The nanobody covers a patch of the Protein PBDC1 homolog from Ustilaginomycotina formed mainly by a helix face and neighboring loops. All structures here are modeled, and every effect on binding is predicted from them rather than measured.

Target: MSLSTFDPNQAQNLPEIEKQIAVRCVEHAQTYWSLLQKVRGSALRLTKLDNDIYSDFEQTFPELASSDDAIRKIDEDAMKSPAGKEKWRNFIMKYEKTVADYNFGTLIRTDASDEYTQDNTIFLTRFQFYVFEIARCRRGMNDWVFHQARKEKSENAAK

Starting nanobody: DVQLVESGGGLVQPGGSLRLSCAASGFTFILYSMGWFRQAPGKEREFIGAIQGLGGITYYAVSEKGRFTISRDNSKNTLYLQMNSLRPEDTAVYYCAAARFVTLRPRRPKDYAYWGQGTLVTVSS

Predicted starting complex, target first:
Amino acid sequence: MSLSTFDPNQAQNLPEIEKQIAVRCVEHAQTYWSLLQKVRGSALRLTKLDNDIYSDFEQTFPELASSDDAIRKIDEDAMKSPAGKEKWRNFIMKYEKTVADYNFGTLIRTDASDEYTQDNTIFLTRFQFYVFEIARCRRGMNDWVFHQARKEKSENAAK
Amino acid sequence: DVQLVESGGGLVQPGGSLRLSCAASGFTFILYSMGWFRQAPGKEREFIGAIQGLGGITYYAVSEKGRFTISRDNSKNTLYLQMNSLRPEDTAVYYCAAARFVTLRPRRPKDYAYWGQGTLVTVSS
Repeated sequence: MSLSTFDPNQAQNLPEIEKQIAVRCVEHAQTYWSLLQKVRGSALRLTKLDNDIYSDFEQTFPELASSDDAIRKIDEDAMKSPAGKEKWRNFIMKYEKTVADYNFGTLIRTDASDEYTQDNTIFLTRFQFYVFEIARCRRGMNDWVFHQARKEKSENAAK
Repeated sequence: DVQLVESGGGLVQPGGSLRLSCAASGFTFILYSMGWFRQAPGKEREFIGAIQGLGGITYYAVSEKGRFTISRDNSKNTLYLQMNSLRPEDTAVYYCAAARFVTLRPRRPKDYAYWGQGTLVTVSS
């Protein structure tokens, strides 16, 4: 995948191909955020393979899986290190034939306690998005999005 | 270069209506959430509301009580603010702004990368 030079924060006059990539990344993020607003993250299933992916994550990255903080706030520098890149590549490739969109470019919140903002958004593969968001959802780290949306809807209805 | 140009401001009597436009150029309009702010004399810049580029979902400041409607026309690269039942306290300079596309729900001034120069709305007898 040749998305390594794409900067999602510099999207003002992109070439047509990069515009199409940016549109699909934003559509995905908007759809996912809308889903988190409508359904508790702890009740979501993101793939048919969530149980397999989560179990494999716990075995492959025990240091991440044992720490809620490491799942809540992604350490991008660790992932981009030479050792991190190799370990993630090996993990992702296990699912190349079973997760059709595994290598799509995808926006993800760096810290699950905040929204998609310029300071809280990074670009990963779709498979890495699944790994972190399955864990975040199962550990209840996304449920606040649902509760905040319901609170806002109640306040707007009282107008 | 990125440009946002507001128009449609002016003097209007209390209870009247006014429609502001914001013409955008120099960026891929549909990818950006667009927002309206206002700044009354001696006050901080106040968020009114915003509209997403994709899907067109609008959201408004908690204090907004339904007198204002935000819309956009992506084929014309234009953002609109329809203001009804205007009151003297609505007198302000009104700004349009564009948020970088990675910010899904921008509402603070720092969430917005590009700003217009503003258009003055005066509500007075």

Numbering runs sequentially along each chain, not by an antibody scheme. Each mutant of the nanobody is built on, and compared with, the best design so far, called the incumbent.

Does threonine 103 to leucine tend to improve or spoil binding? This CDR3 threonine rests on target Thr117 and hydrogen-bonds to the Gln118 backbone. The mutation is predicted to spoil binding. No reliable pose emerges, but leucine has no hydroxyl, so it probably forfeits that bond.

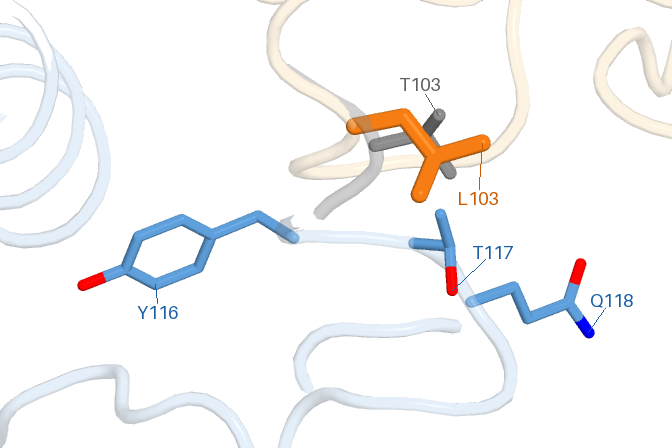
Threonine 103 to leucine, overlaid on the incumbent's pose, with the old side chain gray, the new one orange and target Tyr116, Thr117 and Gln118 blue. Dashes in these pictures mark polar contacts in a single prediction; some don't hold up in repeat predictions, and the text doesn't count them.

Do arginine 100 to leucine and leucine 104 to phenylalanine weaken the interaction? In CDR3, the arginine hydrogen-bonds to target Gln118, while the leucine contacts Ala29, Gln30 and Tyr116, pairing backbones with the last. Yes, the predicted interaction weakens. The pose is uncertain, and neither mutation can be blamed alone.

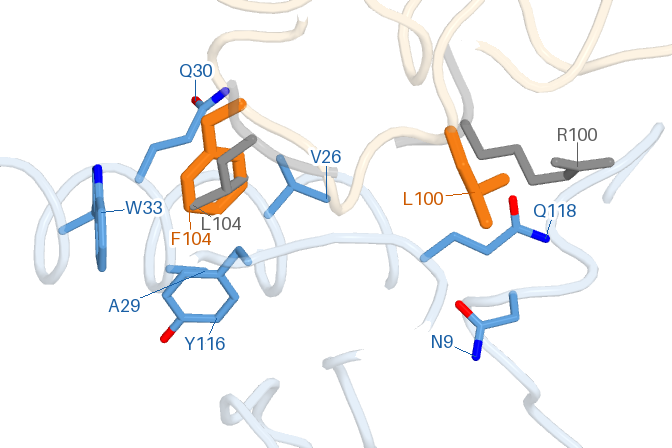
Arginine 100 to leucine and leucine 104 to phenylalanine, near target Gln30, Tyr116 and Gln118.

What happens with glycine 26 to serine, phenylalanine 27 to tyrosine and leucine 104 to isoleucine? In CDR1, the glycine backbone bonds to target Asn13 and the phenylalanine touches Gln12; the leucine lies between the helix and Tyr116. Predicted binding deteriorates. Without a dependable pose, contacts cannot say why.

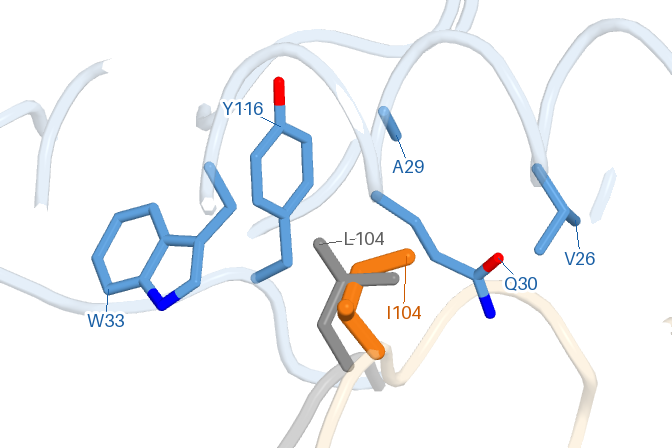
Leucine 104 to isoleucine, near target Ala29, Gln30 and Tyr116.

Should threonine 103 to glycine, which removes the side chain meeting target Thr117 and Gln118, go into affinity maturation? No; it is predicted to undermine binding. The placement is unresolved, though glycine, like leucine, lacks a side-chain hydrogen bond donor and may also loosen the loop.

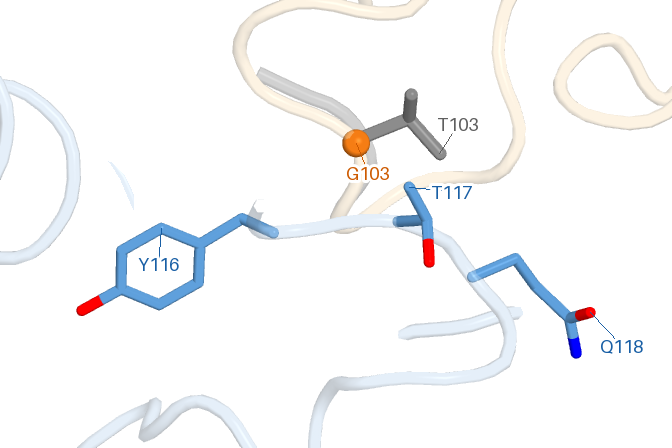
Threonine 103 to glycine, beside target Thr117 and Gln118.

Is tyrosine 32 to arginine with valine 102 to tyrosine a gain-of-affinity combination? The CDR1 tyrosine grazes target Ala11 and Gln12, and the CDR3 valine contacts Pro8, Gln118 and Thr121. Yes, predicted affinity improves greatly, and this mutant becomes the incumbent. Binder Arg32 only brushes Gln12, whereas Tyr102 keeps target Pro8 and Thr121 and reaches Val26 and Leu107. Burying the larger ring against these hydrophobic residues plausibly drives the gain, although neighboring contacts also shift and neither mutation is tested alone.

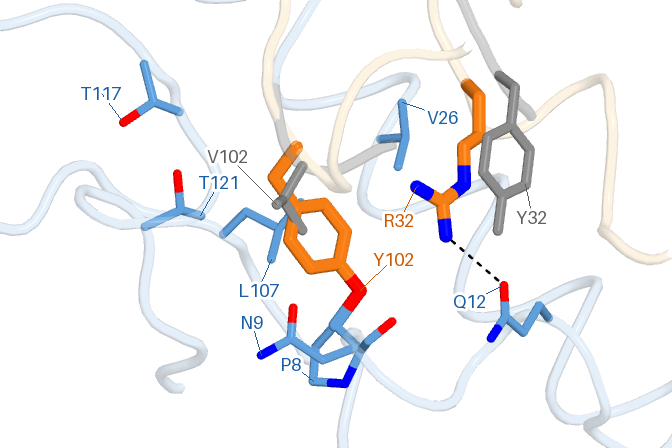
Tyrosine 32 to arginine and valine 102 to tyrosine, with target Gln12, Val26, Leu107 and Thr121.

Does leucine 104 to lysine, at the contact with target Ala29, Gln30 and Tyr116, tend to improve or spoil binding? It badly spoils predicted binding. No trustworthy pose results, but placing a charge in this largely nonpolar site is probably costly.

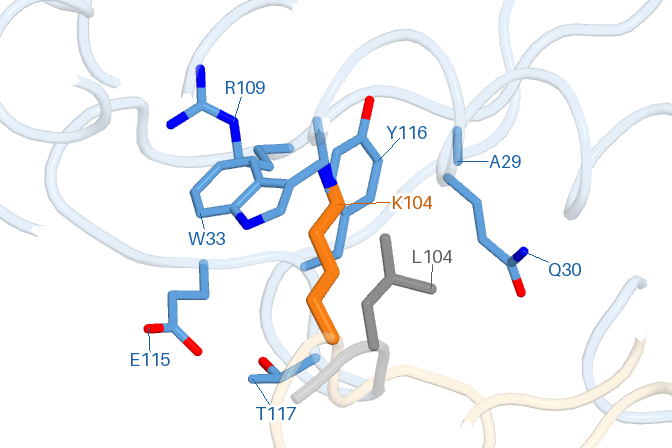
Leucine 104 to lysine, overlaid on the incumbent's pose near target Ala29, Trp33 and Tyr116.

Do phenylalanine 101 to methionine, tyrosine 102 to valine and leucine 104 to isoleucine weaken the interaction? The phenylalanine touches target Asn9, Ala11 and Gln12 and bonds through its backbone to Gln118; the tyrosine reaches Val26, and the leucine meets Tyr116. Yes, the modeled interaction weakens. Binder Met101 loses the Gln118 bonds and Val102 falls short of Val26, while Ile104 keeps its partners and adds target Trp33. The losses may outweigh that addition.

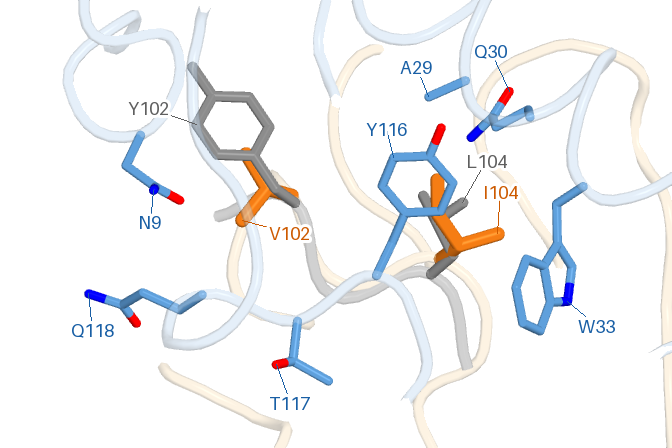
Tyrosine 102 to valine and leucine 104 to isoleucine, near target Trp33, Tyr116 and Gln118.

What happens when the binder carries threonine 103 to glutamine, replacing the residue that touches target Thr117 and bonds to the Gln118 backbone? Binding is expected to deteriorate. Both contacts survive, so they do not explain the result; the longer side chain may cost more to hold still.

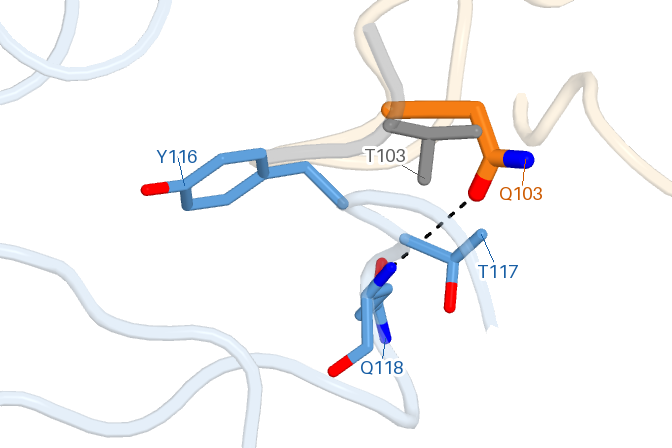
Threonine 103 to glutamine, beside target Thr117 and Gln118.

Should leucine 54 to glutamine, arginine 100 to tyrosine and leucine 104 to tryptophan go forward? The CDR2 leucine covers target Val23, Val26, Glu27 and Gln30, the arginine touches Gln118, and the CDR3 leucine adjoins Ala29 and Tyr116. No; they severely undermine predicted binding. The model settles on no firm pose. Poorer hydrophobic packing on the helix and crowding by tryptophan are both possible causes.

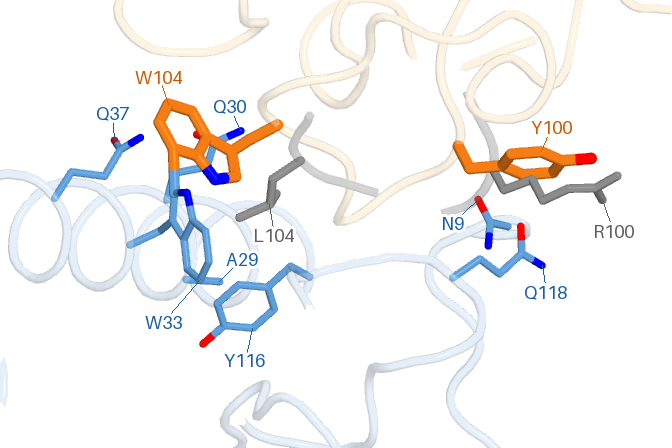
Arginine 100 to tyrosine and leucine 104 to tryptophan, near target Trp33, Tyr116 and Gln118.

Is glycine 55 to alanine with leucine 104 to phenylalanine a gain-of-affinity pair? The CDR2 glycine skims target Gln30, which the leucine contacts along with Ala29 and Tyr116. No, computed affinity falls sharply. Binder Ala55 makes no lasting contact, and Phe104 reaches target Trp33 but loses the backbone bond to Tyr116. Binder Thr103 and Leu54 also lose hydrogen bonds, suggesting that added bulk displaces the loops.

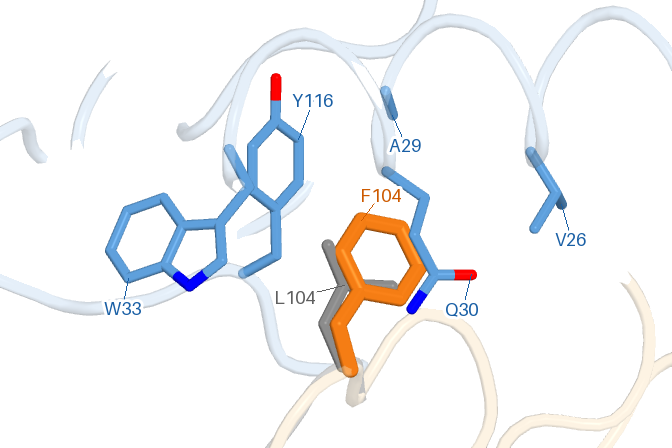
Leucine 104 to phenylalanine, near target Ala29, Trp33 and Tyr116.

Do glutamine 52 to serine, leucine 54 to glycine and tyrosine 102 to valine tend to improve or spoil binding? The CDR2 glutamine touches target Gln30, the leucine lies along the helix, and the tyrosine spans Val26 and Leu107. Predicted binding suffers greatly. The pose is unclear, but shrinking all three probably removes much of the packing against the helix.

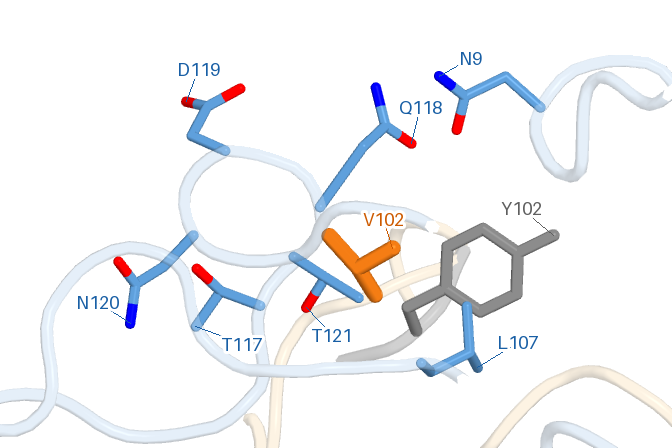
Tyrosine 102 to valine, overlaid on the incumbent's pose near target Leu107 and Thr121.

Does threonine 28 to glutamate weaken the interaction? This CDR1 residue bonds to the backbone of target Gln12 and touches Lys19. No, the predicted interaction is essentially unaffected, and the incumbent stays. The glutamate forms a salt bridge with target Lys19 and bonds to the Leu14 backbone, perhaps only offsetting the lost bond and the cost of stripping water from its charge.

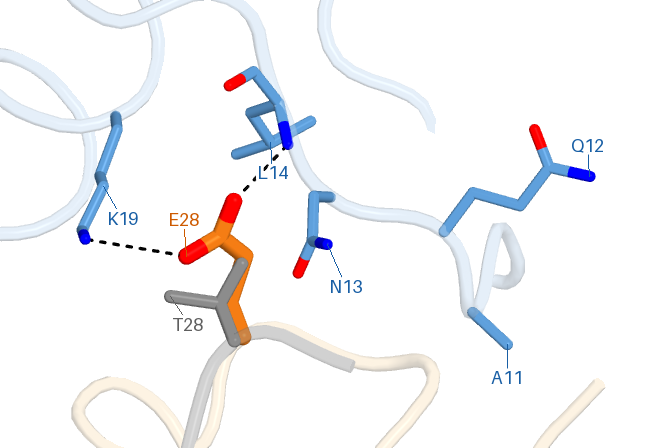
Threonine 28 to glutamate, near target Gln12, Leu14 and Lys19.

What happens with phenylalanine 101 to glutamate, where the ring meets target Asn9, Ala11 and Gln12 and the backbone bonds to Gln118? Predicted binding improves, making this mutant the incumbent. The glutamate keeps both backbone bonds and lies against Gln118, while binder Arg100 gains a salt bridge with target Asp119. The backbone thus seems to matter more here than the ring.

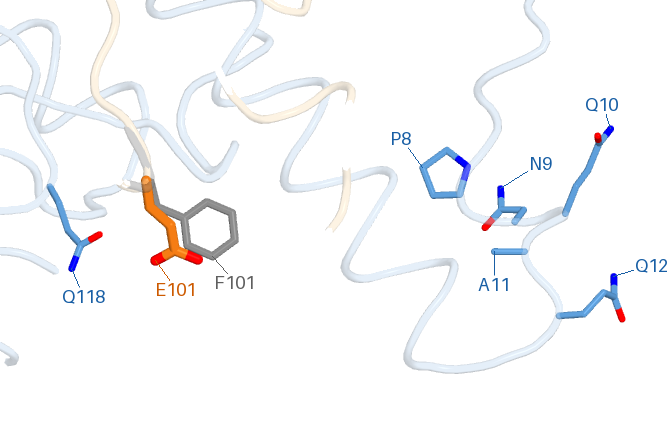
Phenylalanine 101 to glutamate, near target Asn9, Ala11 and Gln118.

Should phenylalanine 27 to asparagine, glycine 53 to alanine and glutamate 101 to arginine go into affinity maturation? The phenylalanine now has no stable contact, the CDR2 glycine grazes target Gln30, and the glutamate holds Gln118. Yes; they boost predicted binding and give the new incumbent. Binder Asn27 hydrogen-bonds with target Asn13, Leu14 and Lys19, and the backbone of binder Ala53 bonds to Gln30. Binder Arg101 keeps the Gln118 backbone bonds despite the reversed charge. The new polar network may explain the gain, but no mutation is isolated.

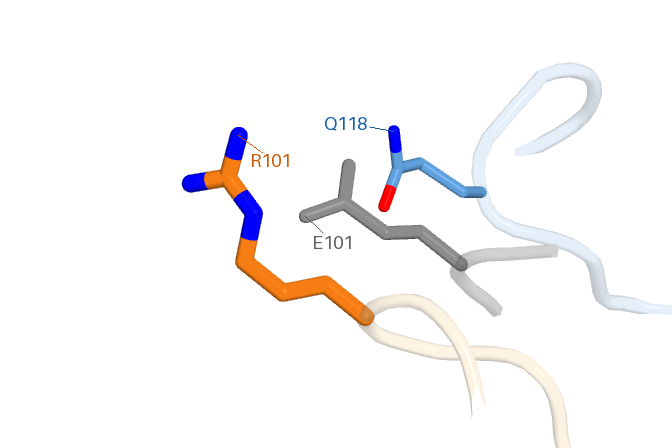
Glutamate 101 to arginine, beside target Gln118.

Is leucine 54 to glycine with arginine 101 to phenylalanine a gain-of-affinity pair? The leucine covers target Val23, Val26, Glu27 and Gln30, and the arginine pairs backbones with Gln118. No, predicted affinity drops steeply. Binder Phe101 preserves the pairing, but Gly54 hardly reaches the helix. Lost packing is a likely cause, though the ring may contribute, having already fared worse than glutamate.

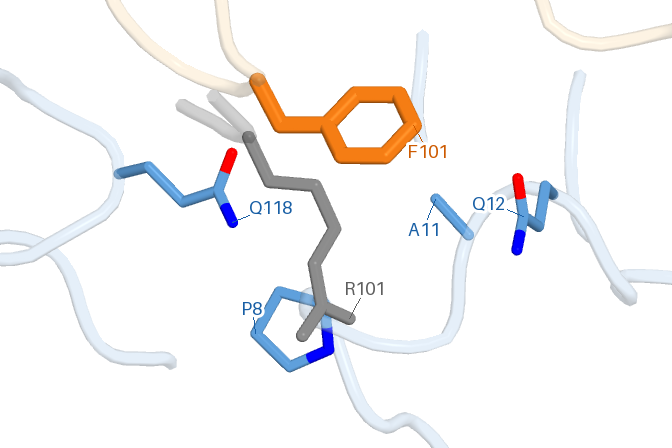
Arginine 101 to phenylalanine, near target Ala11 and Gln118.

Do asparagine 27 to threonine, leucine 54 to serine and arginine 105 to lysine tend to improve or spoil binding? The asparagine bonds around target Asn13, the leucine covers the helix, and the CDR3 arginine forms a salt bridge with Glu152. They are predicted to spoil it. Binder Thr27 disengages, Ser54 bonds to target Glu27 but leaves the valines, and Lys105 trades Glu152 for a hydrogen bond to Gln37. The new bonds apparently cannot repay the losses.

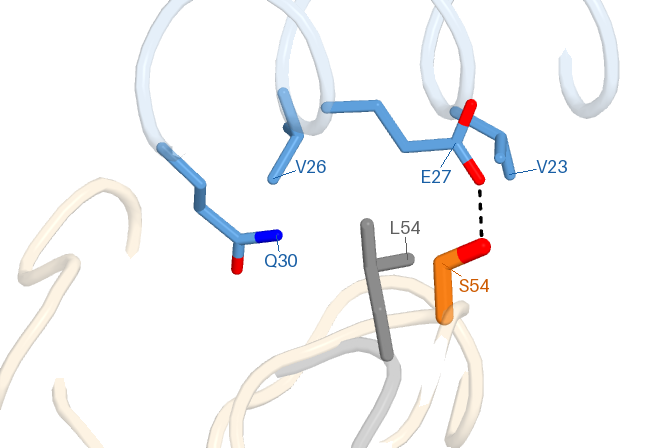
Leucine 54 to serine, near target Val23, Val26 and Glu27.

Do asparagine 27 to arginine, tyrosine 102 to arginine and arginine 105 to leucine weaken the interaction? The asparagine holds the target's Asn13 loop, the tyrosine sits against Val26, Leu107, Thr121 and Phe123, and the arginine pairs with Glu152. Yes, the predicted interaction weakens greatly. No convincing pose remains; a charge among hydrophobic residues and the loss of a salt bridge could both contribute.

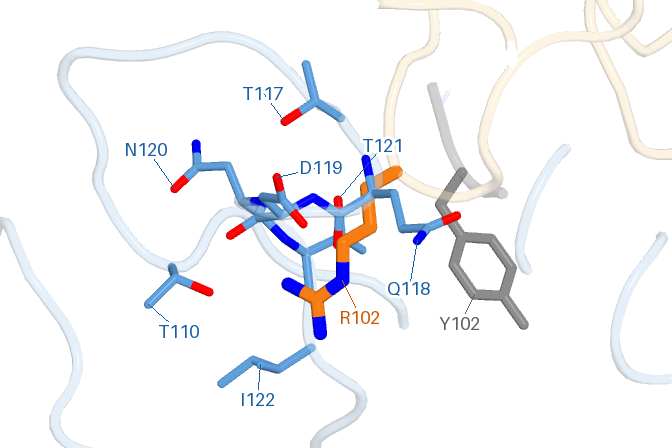
Tyrosine 102 to arginine, overlaid on the incumbent's pose near target Gln118 and Thr121.

The best design overall carries Asn27, Arg32, Ala53, Arg101 and Tyr102, and is predicted to bind far better than the start.

Final nanobody: DVQLVESGGGLVQPGGSLRLSCAASGNTFILRSMGWFRQAPGKEREFIGAIQALGGITYYAVSEKGRFTISRDNSKNTLYLQMNSLRPEDTAVYYCAAARRYTLRPRRPKDYAYWGQGTLVTVSS

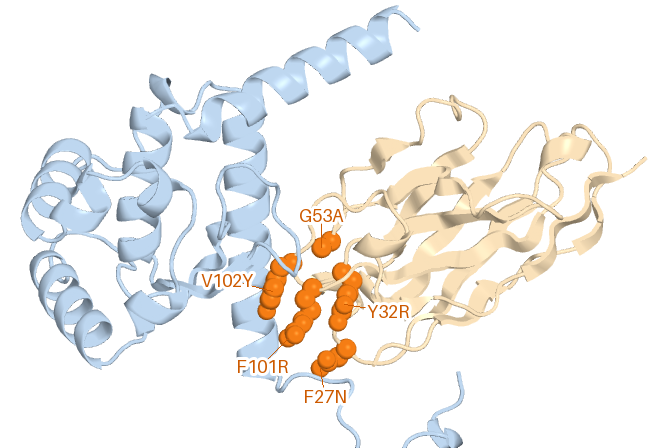
The final complex, with the target pale blue, the binder pale orange and side chains that differ from the start as orange spheres.

The predictions favor hydrophobic packing on the target helix, framed by hydrogen bonds to the loops. In the binder, that means leucine at 54 over target Val23 and Val26, tyrosine at 102 reaching Val26 and Leu107, and leucine at 104 between Ala29 and Tyr116. Binder position 103 does best with threonine, a compact hydrogen bond donor, while 101 accepts either charge with its backbone bonded to target Gln118. Binder Asn27 at the Asn13 loop and Arg105 opposite Glu152 also appear useful, though only combined mutations support them. The predictions disfavor small or polar residues at 54, valine or arginine at 102, and lysine or aromatic bulk at 104, with only the lysine tested alone.